Mutating a nanobody against the endoribonuclease YoeB

The target is endoribonuclease YoeB from Lactobacillaceae, possibly just one domain of it: MNNWHVQAVKSARKDLKKARQSNLNRALMEIIDTLRTNPYAQTQSFEKLTPPAAGKYSRRLNSQHRVVYIIDIPSHTVTILSAWSHYE

The starting nanobody, numbered sequentially along the chain: QVQLQESGGGLVQAGGSLRLSCAASGRTYSLASVGWFRQAPGKEREFVAAVALSDGSTYYADSVKGRFTISRDNAKNTVFLQMNSLKPEDTAVYYCAGSVLEGLTSDADDYDYWGKGTQVTVSS

Here is the predicted structure of the unmutated complex.
């Protein structure tokens, strides 16, 4: 199929550990599955972030936390940049 | 959503060989990599090896380099750990673990699914 490769920068892995160890683990797994299937899906409060030229997108884990990522269409790759607000 | 089951453990004499298998079932297309960890009694769990399911690239702990080989068979949804030149200090419960993200890692917290473990005992 047209599955996307989902990876994370090293700094985002700390955020992902927090989400995995919390009550947000299921929400995180659903977001990653969505990113693998269609990173533009109109679910999970999908949003293209300002400034648009930065090419960043977000999806919400809950009302307080979001997963921020970029999309590389030629390589079919999604890279997670952050996954947890440090002020929550 | 993904189940992992180890097999192939047992008792082996020092210098011997053993091959572990990790069979994945369920939503196996969700897995990007598989790793092996081990835990001896009274010790912390330690990383052994990992393989990327997409291209077969590998990453090994220093303590097993040259003796252990990790490999994958995507058609059978199975990952193998070939263990050669076994030593008594390799005695442990061996766990298979799966990650949904690309990128090989030795951090147990980066793995999303875990098997129940298989005992490997190396006698002198």
């Amino acid at each position: 199929m047209n599955n996307w490769h989902v990876q994370a920068v090293k700094s985002a892995r700390k955020d992902l550990k927090k989400a995995r160890q919390s009550n947000l683990n299921r929400a995180l797994m659903e977001i990653i599955d969505t990113l693998r299937t269609n990173p533009y899906a109109q679910t999970q409060s999908f949003e293209k972030l300002t400034p648009p030229a930065a090419g960043k997108y977000s999806r919400r884990l809950n009302s307080q936390h979001r997963v921020v990522y970029i999309i590389d269409i030629p390589s079919h790759t999604v890279t997670i940049l952050s996954a947890w607000s440090h002020y929550e | 959503q993904v189940q992992l089951q180890e097999s192939g453990g047992g008792l082996v004499q020092a210098g011997g060989s053993l091959r572990l298998s990790c069979a994945a079932s369920g939503r196996t297309y969700s897995l990007a990599s598989v790793g092996w960890f081990r835990q001896a009694p009274g010790k912390e769990r330690e990383f052994v090896a990992a393989v990327a399911l997409s291209d077969g690239s590998t990453y090994y702990a220093d303590s097993v380099k040259g003796r252990f080989t990790i490999s994958r068979d995507n058609a059978k949804n199975t990952v193998f750990l070939q263990m050669n030149s076994l030593k008594p200090e390799d005695t442990a419960v061996y766990y298979c673990a799966g990650s949904v993200l690309e990128g090989l890692t030795s951090d147990a917290d980066d793995y999303d699914y875990w098997g129940k473990g298989t005992q490997v005992t190396v006698s002198s």

All structures and outcomes here are computed predictions, and none was confirmed by experiment.

1. The first trial changed the binder's alanine 52 to serine (CDR2) and aspartate 112 to tryptophan (CDR3). Ala52 had no lasting contact, while Asp112 formed a salt bridge with target Arg20. The pair was predicted to favor binding and was kept in the parent sequence. Ser52 stayed out of the interface, but Trp112 lay against target Arg20, Leu28 and Met29. Covering that largely nonpolar patch plausibly outweighed the lost salt bridge, though neither mutation was tested alone.

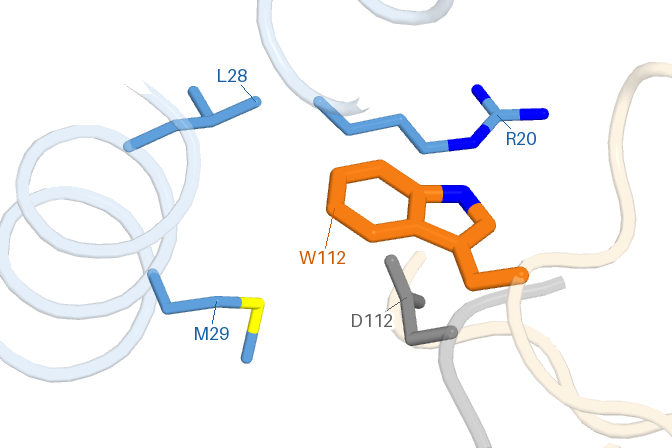
Aspartate 112 to tryptophan beside target Arg20, Leu28 and Met29, with the old side chain gray, the new one orange and target residues blue. Dashes in these pictures mark polar contacts in a single prediction; the text counts only contacts that most of the models share.

2. Next came serine 54 to threonine, glutamate 102 to serine and aspartate 110 to histidine. Ser54 grazed target His5, Glu102 hydrogen-bonded to His5 and paired backbones with target Val6, and Asp110 bridged to target Arg13. In the model, these appeared to leave the binder better at binding, and all three were carried forward. Thr54 still grazed His5, while Ser102 kept the pairing and added a hydrogen bond to Val6's backbone. His110 only brushed Arg13, whose salt bridge passed to binder Asp107, and binder Asp109 lost its hold on target Lys17 and Arg20. The rearranged loop may have fitted better, but no single mutation could be credited.

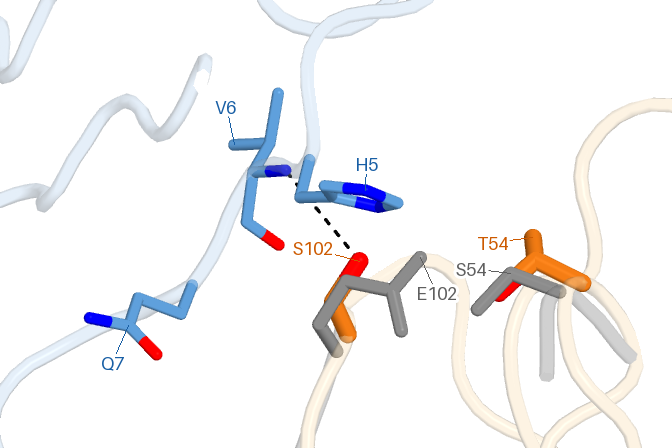
Glutamate 102 to serine and serine 54 to threonine, with target His5, Val6 and Gln7.

3. This trial combined arginine 27 to tyrosine (CDR1), valine 100 to tyrosine (CDR3) and tryptophan 112 to asparagine. Arg27 formed a salt bridge with target Asp33, Val100 touched target Met29 and hydrogen-bonded through its backbone to target Arg36, and Trp112 covered its patch. With these mutations, predicted binding appeared greatly diminished. Tyr100 additionally reached target Arg20 and Ile32, but Tyr27 and Asn112 held no steady contacts. Uncovering the patch was one likely cost.

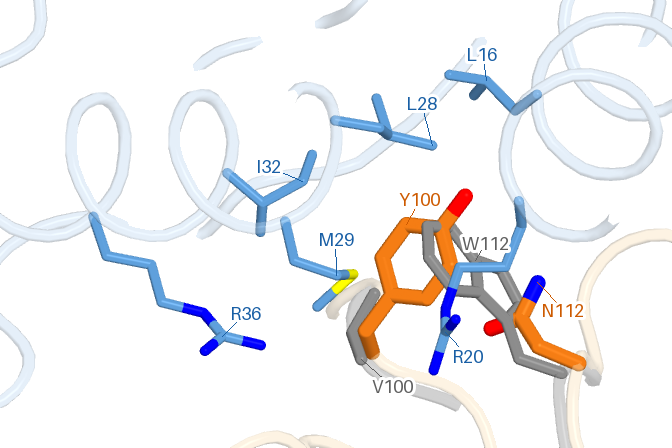
Valine 100 to tyrosine and tryptophan 112 to asparagine, with target Leu16, Arg20, Leu28, Met29, Ile32 and Arg36.

4. The mutations were serine 30 to aspartate, valine 100 to isoleucine and threonine 105 to arginine. Ser30 and Val100 both offered backbone hydrogen bonds to target Arg36, and Thr105 skimmed target Arg13. Bearing these substitutions, the binder was predicted to bind much less strongly. Asp30 gained a salt bridge with Arg36 and Ile100 reached target Ile32, but Arg105 sat against Arg13. Repulsion between the positive charges may have overwhelmed those additions.

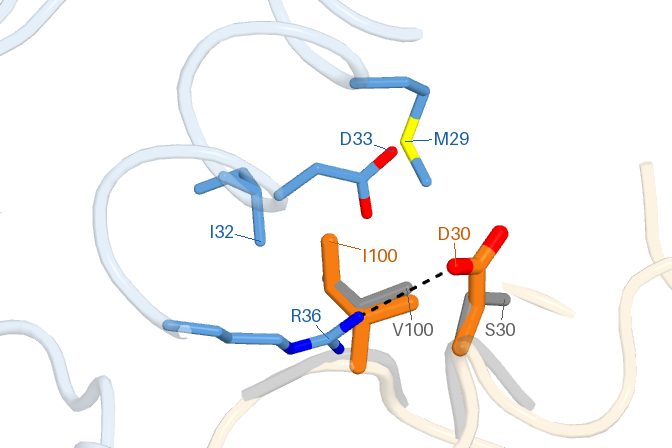
Valine 100 to isoleucine and serine 30 to aspartate, with target Met29, Ile32, Asp33 and Arg36.

5. Here leucine 101 went to tryptophan and serine 102 to glutamine. Leu101 lightly touched target Val6, Ala8, Leu16 and Ile32, while Ser102 lay along target His5 and Val6. Relative to the parent sequence, the pair sharply lowered predicted affinity. No reliable binding pose emerged. Tryptophan may have been too bulky for that nonpolar site, although Gln102 could have contributed.

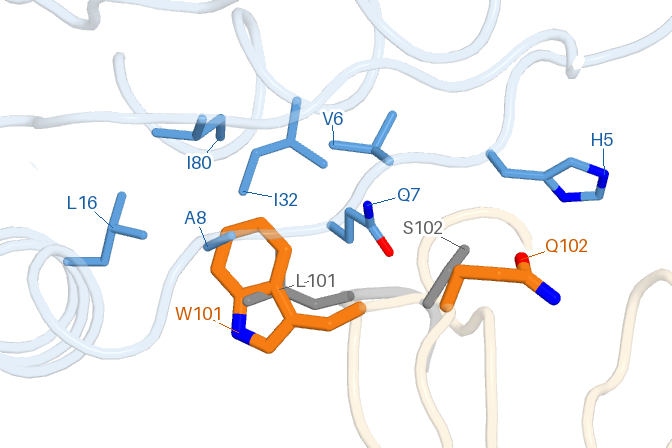
Leucine 101 to tryptophan and serine 102 to glutamine, with target His5, Val6, Gln7, Ala8, Leu16, Ile32 and Ile80.

6. This trial paired leucine 31 to aspartate with serine 102 to threonine. Leu31 grazed target Arg36, and Ser102 contacted target His5 and Val6. The computed result was likely a wash, so the parent sequence stayed. Asp31 made no lasting contact, and Thr102 reproduced serine's interactions, as suits another small hydroxyl side chain. Binder Arg27 lost its salt bridge to target Asp33, suggesting that bridge was not essential.

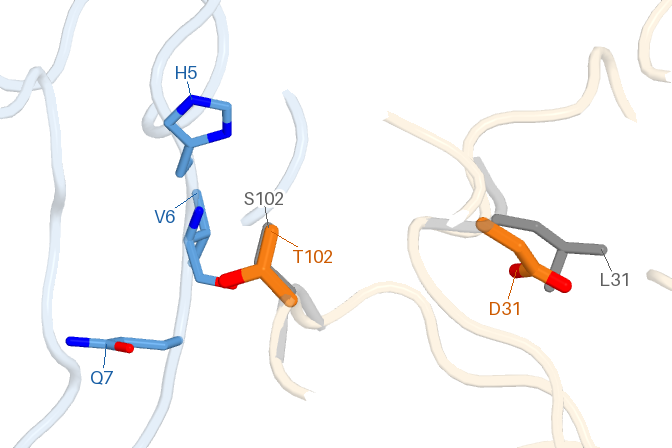
Serine 102 to threonine and leucine 31 to aspartate, with target His5, Val6 and Gln7.

7. Valine 100 to leucine was tested alone. Val100 rested on target Met29, with its backbone bonded to target Arg36. The mutation was predicted to disfavor binding. Leu100 kept both contacts, though binder Ser102 lost its side-chain hydrogen bond to target Val6. The contacts did not fully explain the result, but the longer side chain may have nudged the loop.

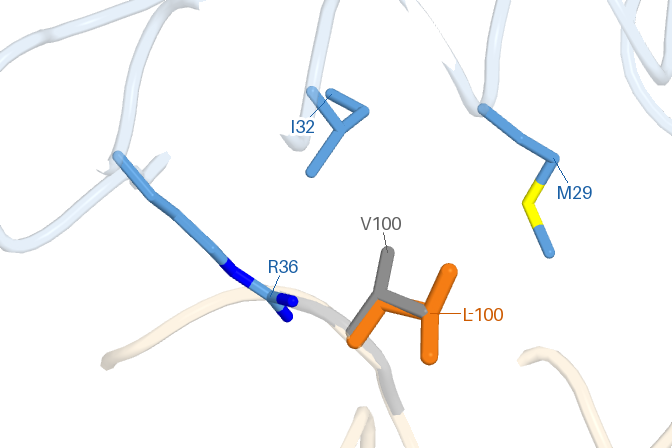
Valine 100 to leucine, with target Met29, Ile32 and Arg36.

8. Next were arginine 27 to histidine, threonine 54 to asparagine and tryptophan 112 to glutamine. Arg27 paired with target Asp33, Thr54 grazed target His5, and Trp112 spanned target Arg20, Leu28 and Met29. In the model, the binder appeared far worse at binding. His27 and Asn54 had no steady partners. Gln112 touched Arg20 and hydrogen-bonded to it through the backbone but left Leu28 and Met29, again suggesting that a polar side chain could not replace the ring.

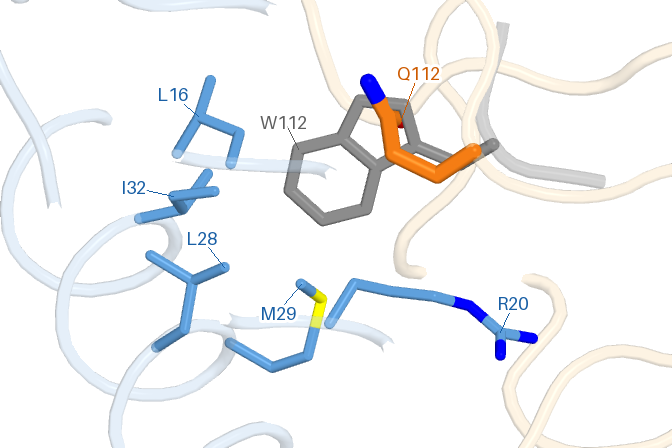
Tryptophan 112 to glutamine, with target Leu16, Arg20, Leu28, Met29 and Ile32.

9. This trial made threonine 105 to methionine and tyrosine 111 to threonine. The old residues only brushed target Arg13 and Arg20, respectively. With both mutations present, modelled binding appeared much weaker. Met105 found no stable contact, Thr111 made a backbone hydrogen bond to Arg20, and the binder shifted on the target. One or both original residues may have supported the shape of CDR3.

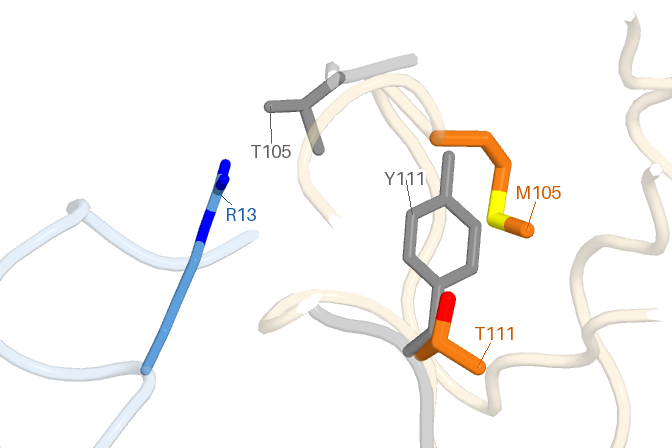
Tyrosine 111 to threonine and threonine 105 to methionine, with target Arg13.

10. The mutations were leucine 101 to glutamate and aspartate 107 to phenylalanine. Leu101 sat at the target's nonpolar site around Val6, and Asp107 bridged to target Arg13. Carrying both, the binder was expected to bind far less strongly. The model could not place it with confidence. Putting a charge among nonpolar residues and removing a salt bridge were both plausible causes.

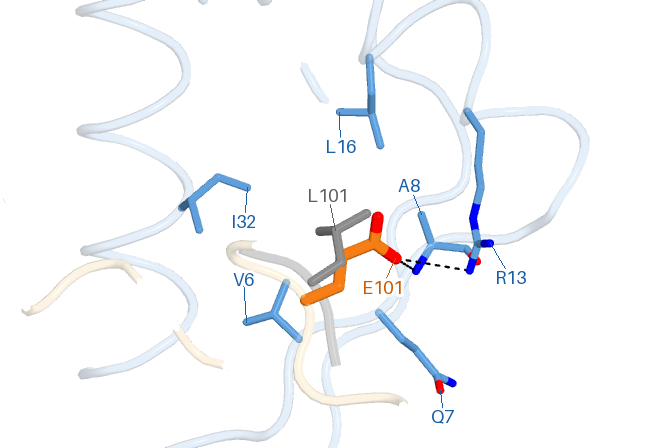
Leucine 101 to glutamate, with target Val6, Gln7, Ala8, Arg13, Leu16 and Ile32.

11. Then came tyrosine 29 to glutamine and serine 102 to glycine. Tyr29 skimmed target Arg36, while Ser102 touched target His5 and bonded to target Val6. Against the parent sequence, predicted affinity stayed near baseline, and neither mutation was kept. Gln29 had no steady contact, and Gly102 retained only the backbone pairing with Val6. That pairing needs no side chain and probably mattered more than serine's hydroxyl.

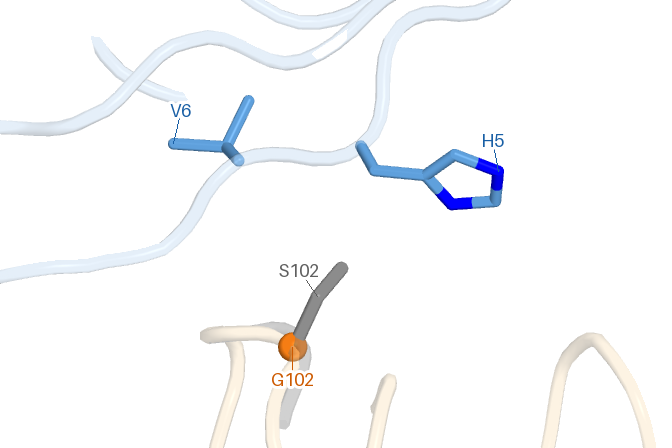
Serine 102 to glycine, with target His5 and Val6.

12. This trial combined serine 30 to threonine, leucine 101 to arginine and tyrosine 113 to arginine. Ser30's backbone bonded to target Arg36, Leu101 lined the nonpolar site, and Tyr113 grazed target Met29. By prediction, the set was likely a major setback. No dependable pose was found. The added arginines probably suited neither the nonpolar site nor a target face already rich in positive charge.

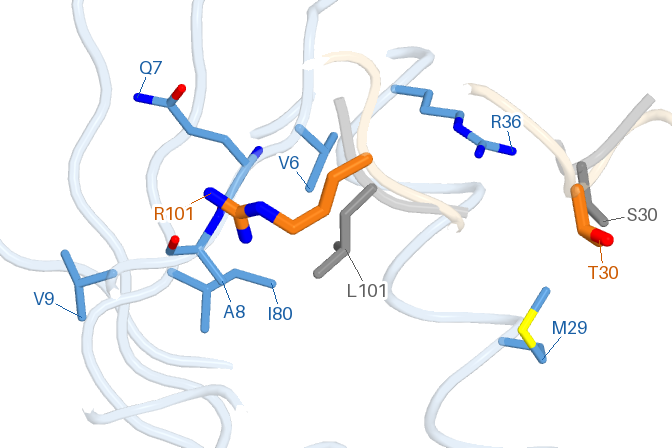
Leucine 101 to arginine and serine 30 to threonine, laid onto the parent sequence's pose, with target Val6, Gln7, Ala8, Val9, Met29, Arg36 and Ile80.

13. Aspartate 107 to tyrosine was made alone. Asp107 lay against target Arg13 and formed a salt bridge with it. The mutation was predicted to strongly disfavor binding. Tyr107 hardly reached Arg13, and binder Asp109 moved against that arginine without making up the loss. The negative charge at 107 was probably what mattered.

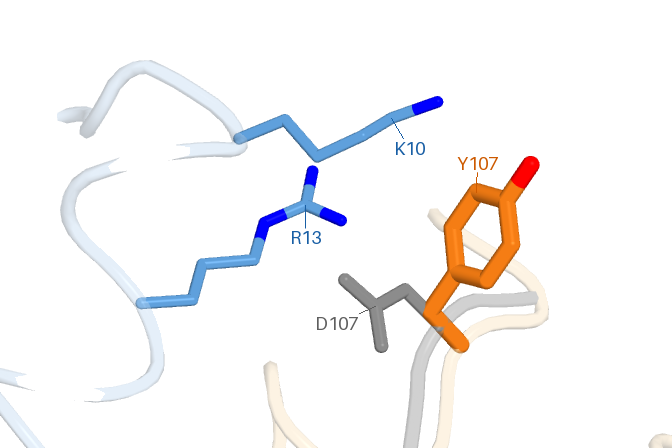
Aspartate 107 to tyrosine, with target Lys10 and Arg13.

14. Histidine 110 to aspartate and tryptophan 112 to aspartate restored two starting residues. His110 brushed target Arg13, and Trp112 covered target Arg20, Leu28 and Met29. In the model, this appeared to leave the binder much worse at binding. The aspartates bridged to Arg13 and Arg20, but the nonpolar packing vanished, as did binder Asp107's bridge to Arg13, Arg27's bridge to target Asp33 and Ser102's contact with target His5. Extra acidic residues apparently could not replace those interactions.

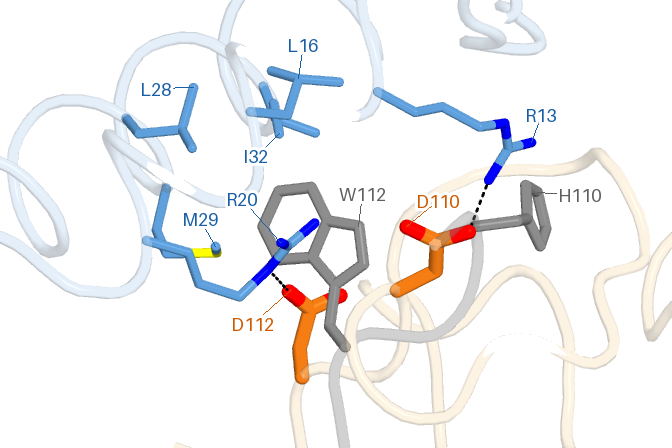
Tryptophan 112 to aspartate and histidine 110 to aspartate, with target Arg13, Leu16, Arg20, Leu28, Met29 and Ile32.

15. Aspartate 107 to threonine again replaced the salt-bridge partner of target Arg13. In its presence, computed binding appeared severely diminished. Thr107 only grazed Arg13, and binder Asp109 again leaned against the arginine. Since a small polar residue fared poorly just as a large aromatic one had, lost charge was a likelier explanation than size.

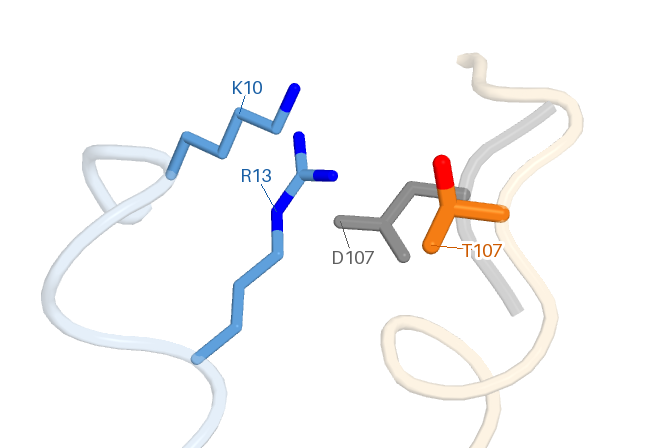
Aspartate 107 to threonine, with target Lys10 and Arg13.

16. This trial paired aspartate 107 to methionine with aspartate 109 to serine. Asp107 bridged to target Arg13, while Asp109 lightly touched target Arg13, Lys14 and Lys17. With these substitutions, the binder was predicted to bind far more weakly. The model gave no trustworthy pose. Removing both negative charges probably left little to attract this basic helix.

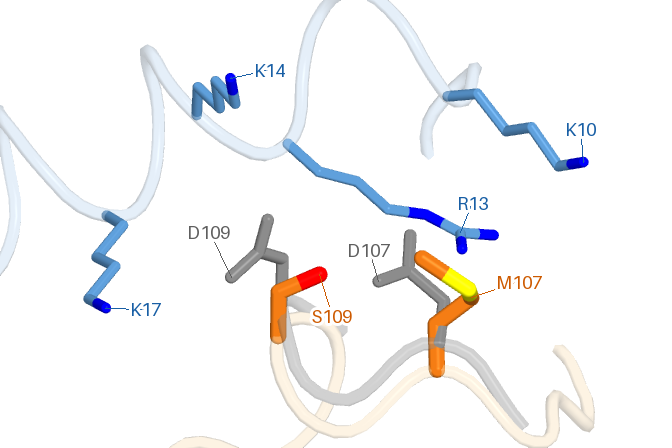
Aspartate 107 to methionine and aspartate 109 to serine, with target Lys10, Arg13, Lys14 and Lys17.

17. Serine 102 to tyrosine was tested alone. Ser102 touched target His5 and bonded to target Val6 through both backbone and side chain. Compared with the parent sequence, the mutation raised predicted affinity, and it was kept. Tyr102 gave up the side-chain hydrogen bond but preserved the backbone pairing and rested against His5. Its aromatic ring may have packed against the histidine better than the small residues could.

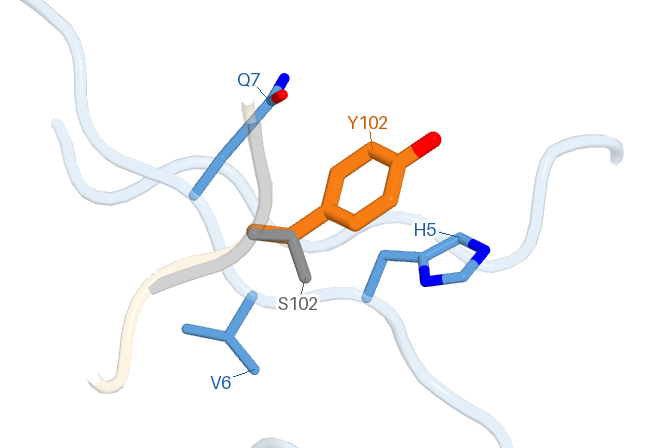
Serine 102 to tyrosine, with target His5, Val6 and Gln7.

The best design came from trial 17 and carried Ser52, Thr54, Tyr102, His110 and Trp112. It had a confidently modelled interface and was predicted to bind far better than the starting nanobody: QVQLQESGGGLVQAGGSLRLSCAASGRTYSLASVGWFRQAPGKEREFVAAVSLTDGSTYYADSVKGRFTISRDNAKNTVFLQMNSLKPEDTAVYYCAGSVLYGLTSDADHYWYWGKGTQVTVSS

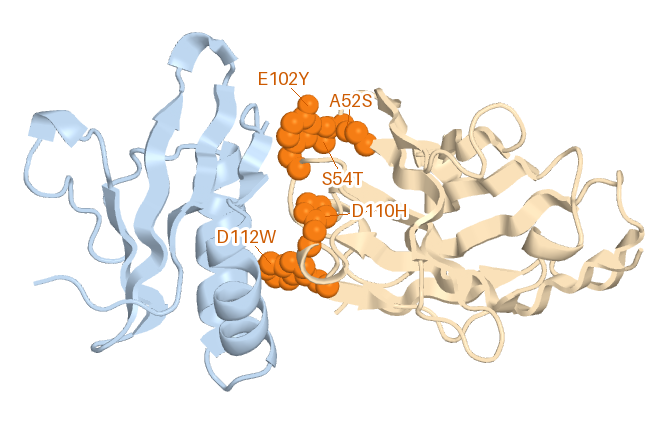
The whole final complex, with the target pale blue, the binder pale orange and side chains that differ from the start as orange spheres.

The predictions favor a binder that meets this target mainly through CDR3. Position 107 needs a negative charge, with aspartate bridging target Arg13 and, in the final model, Lys10, while binder Asp109 pairs with target Lys14. Position 112 suits a large aromatic side chain across target Arg20, Leu28 and Met29. Position 102 should pair backbones with target Val6, and tyrosine against target His5 did best there. Valine is preferred at 100, against target Met29, and leucine at 101, against Val6. The backbones of binder Ser30 and Val100 hold target Arg36, while the bridge from binder Arg27 to target Asp33 seems less important.

The predictions argue most directly against neutralizing Asp107 or swapping Val100 for leucine. From combined mutations, and so less certainly, they also argue against bulky or charged residues at 101, smaller polar residues at 112, positive charge near target Arg13, and changing binder Thr105 and Tyr111 together.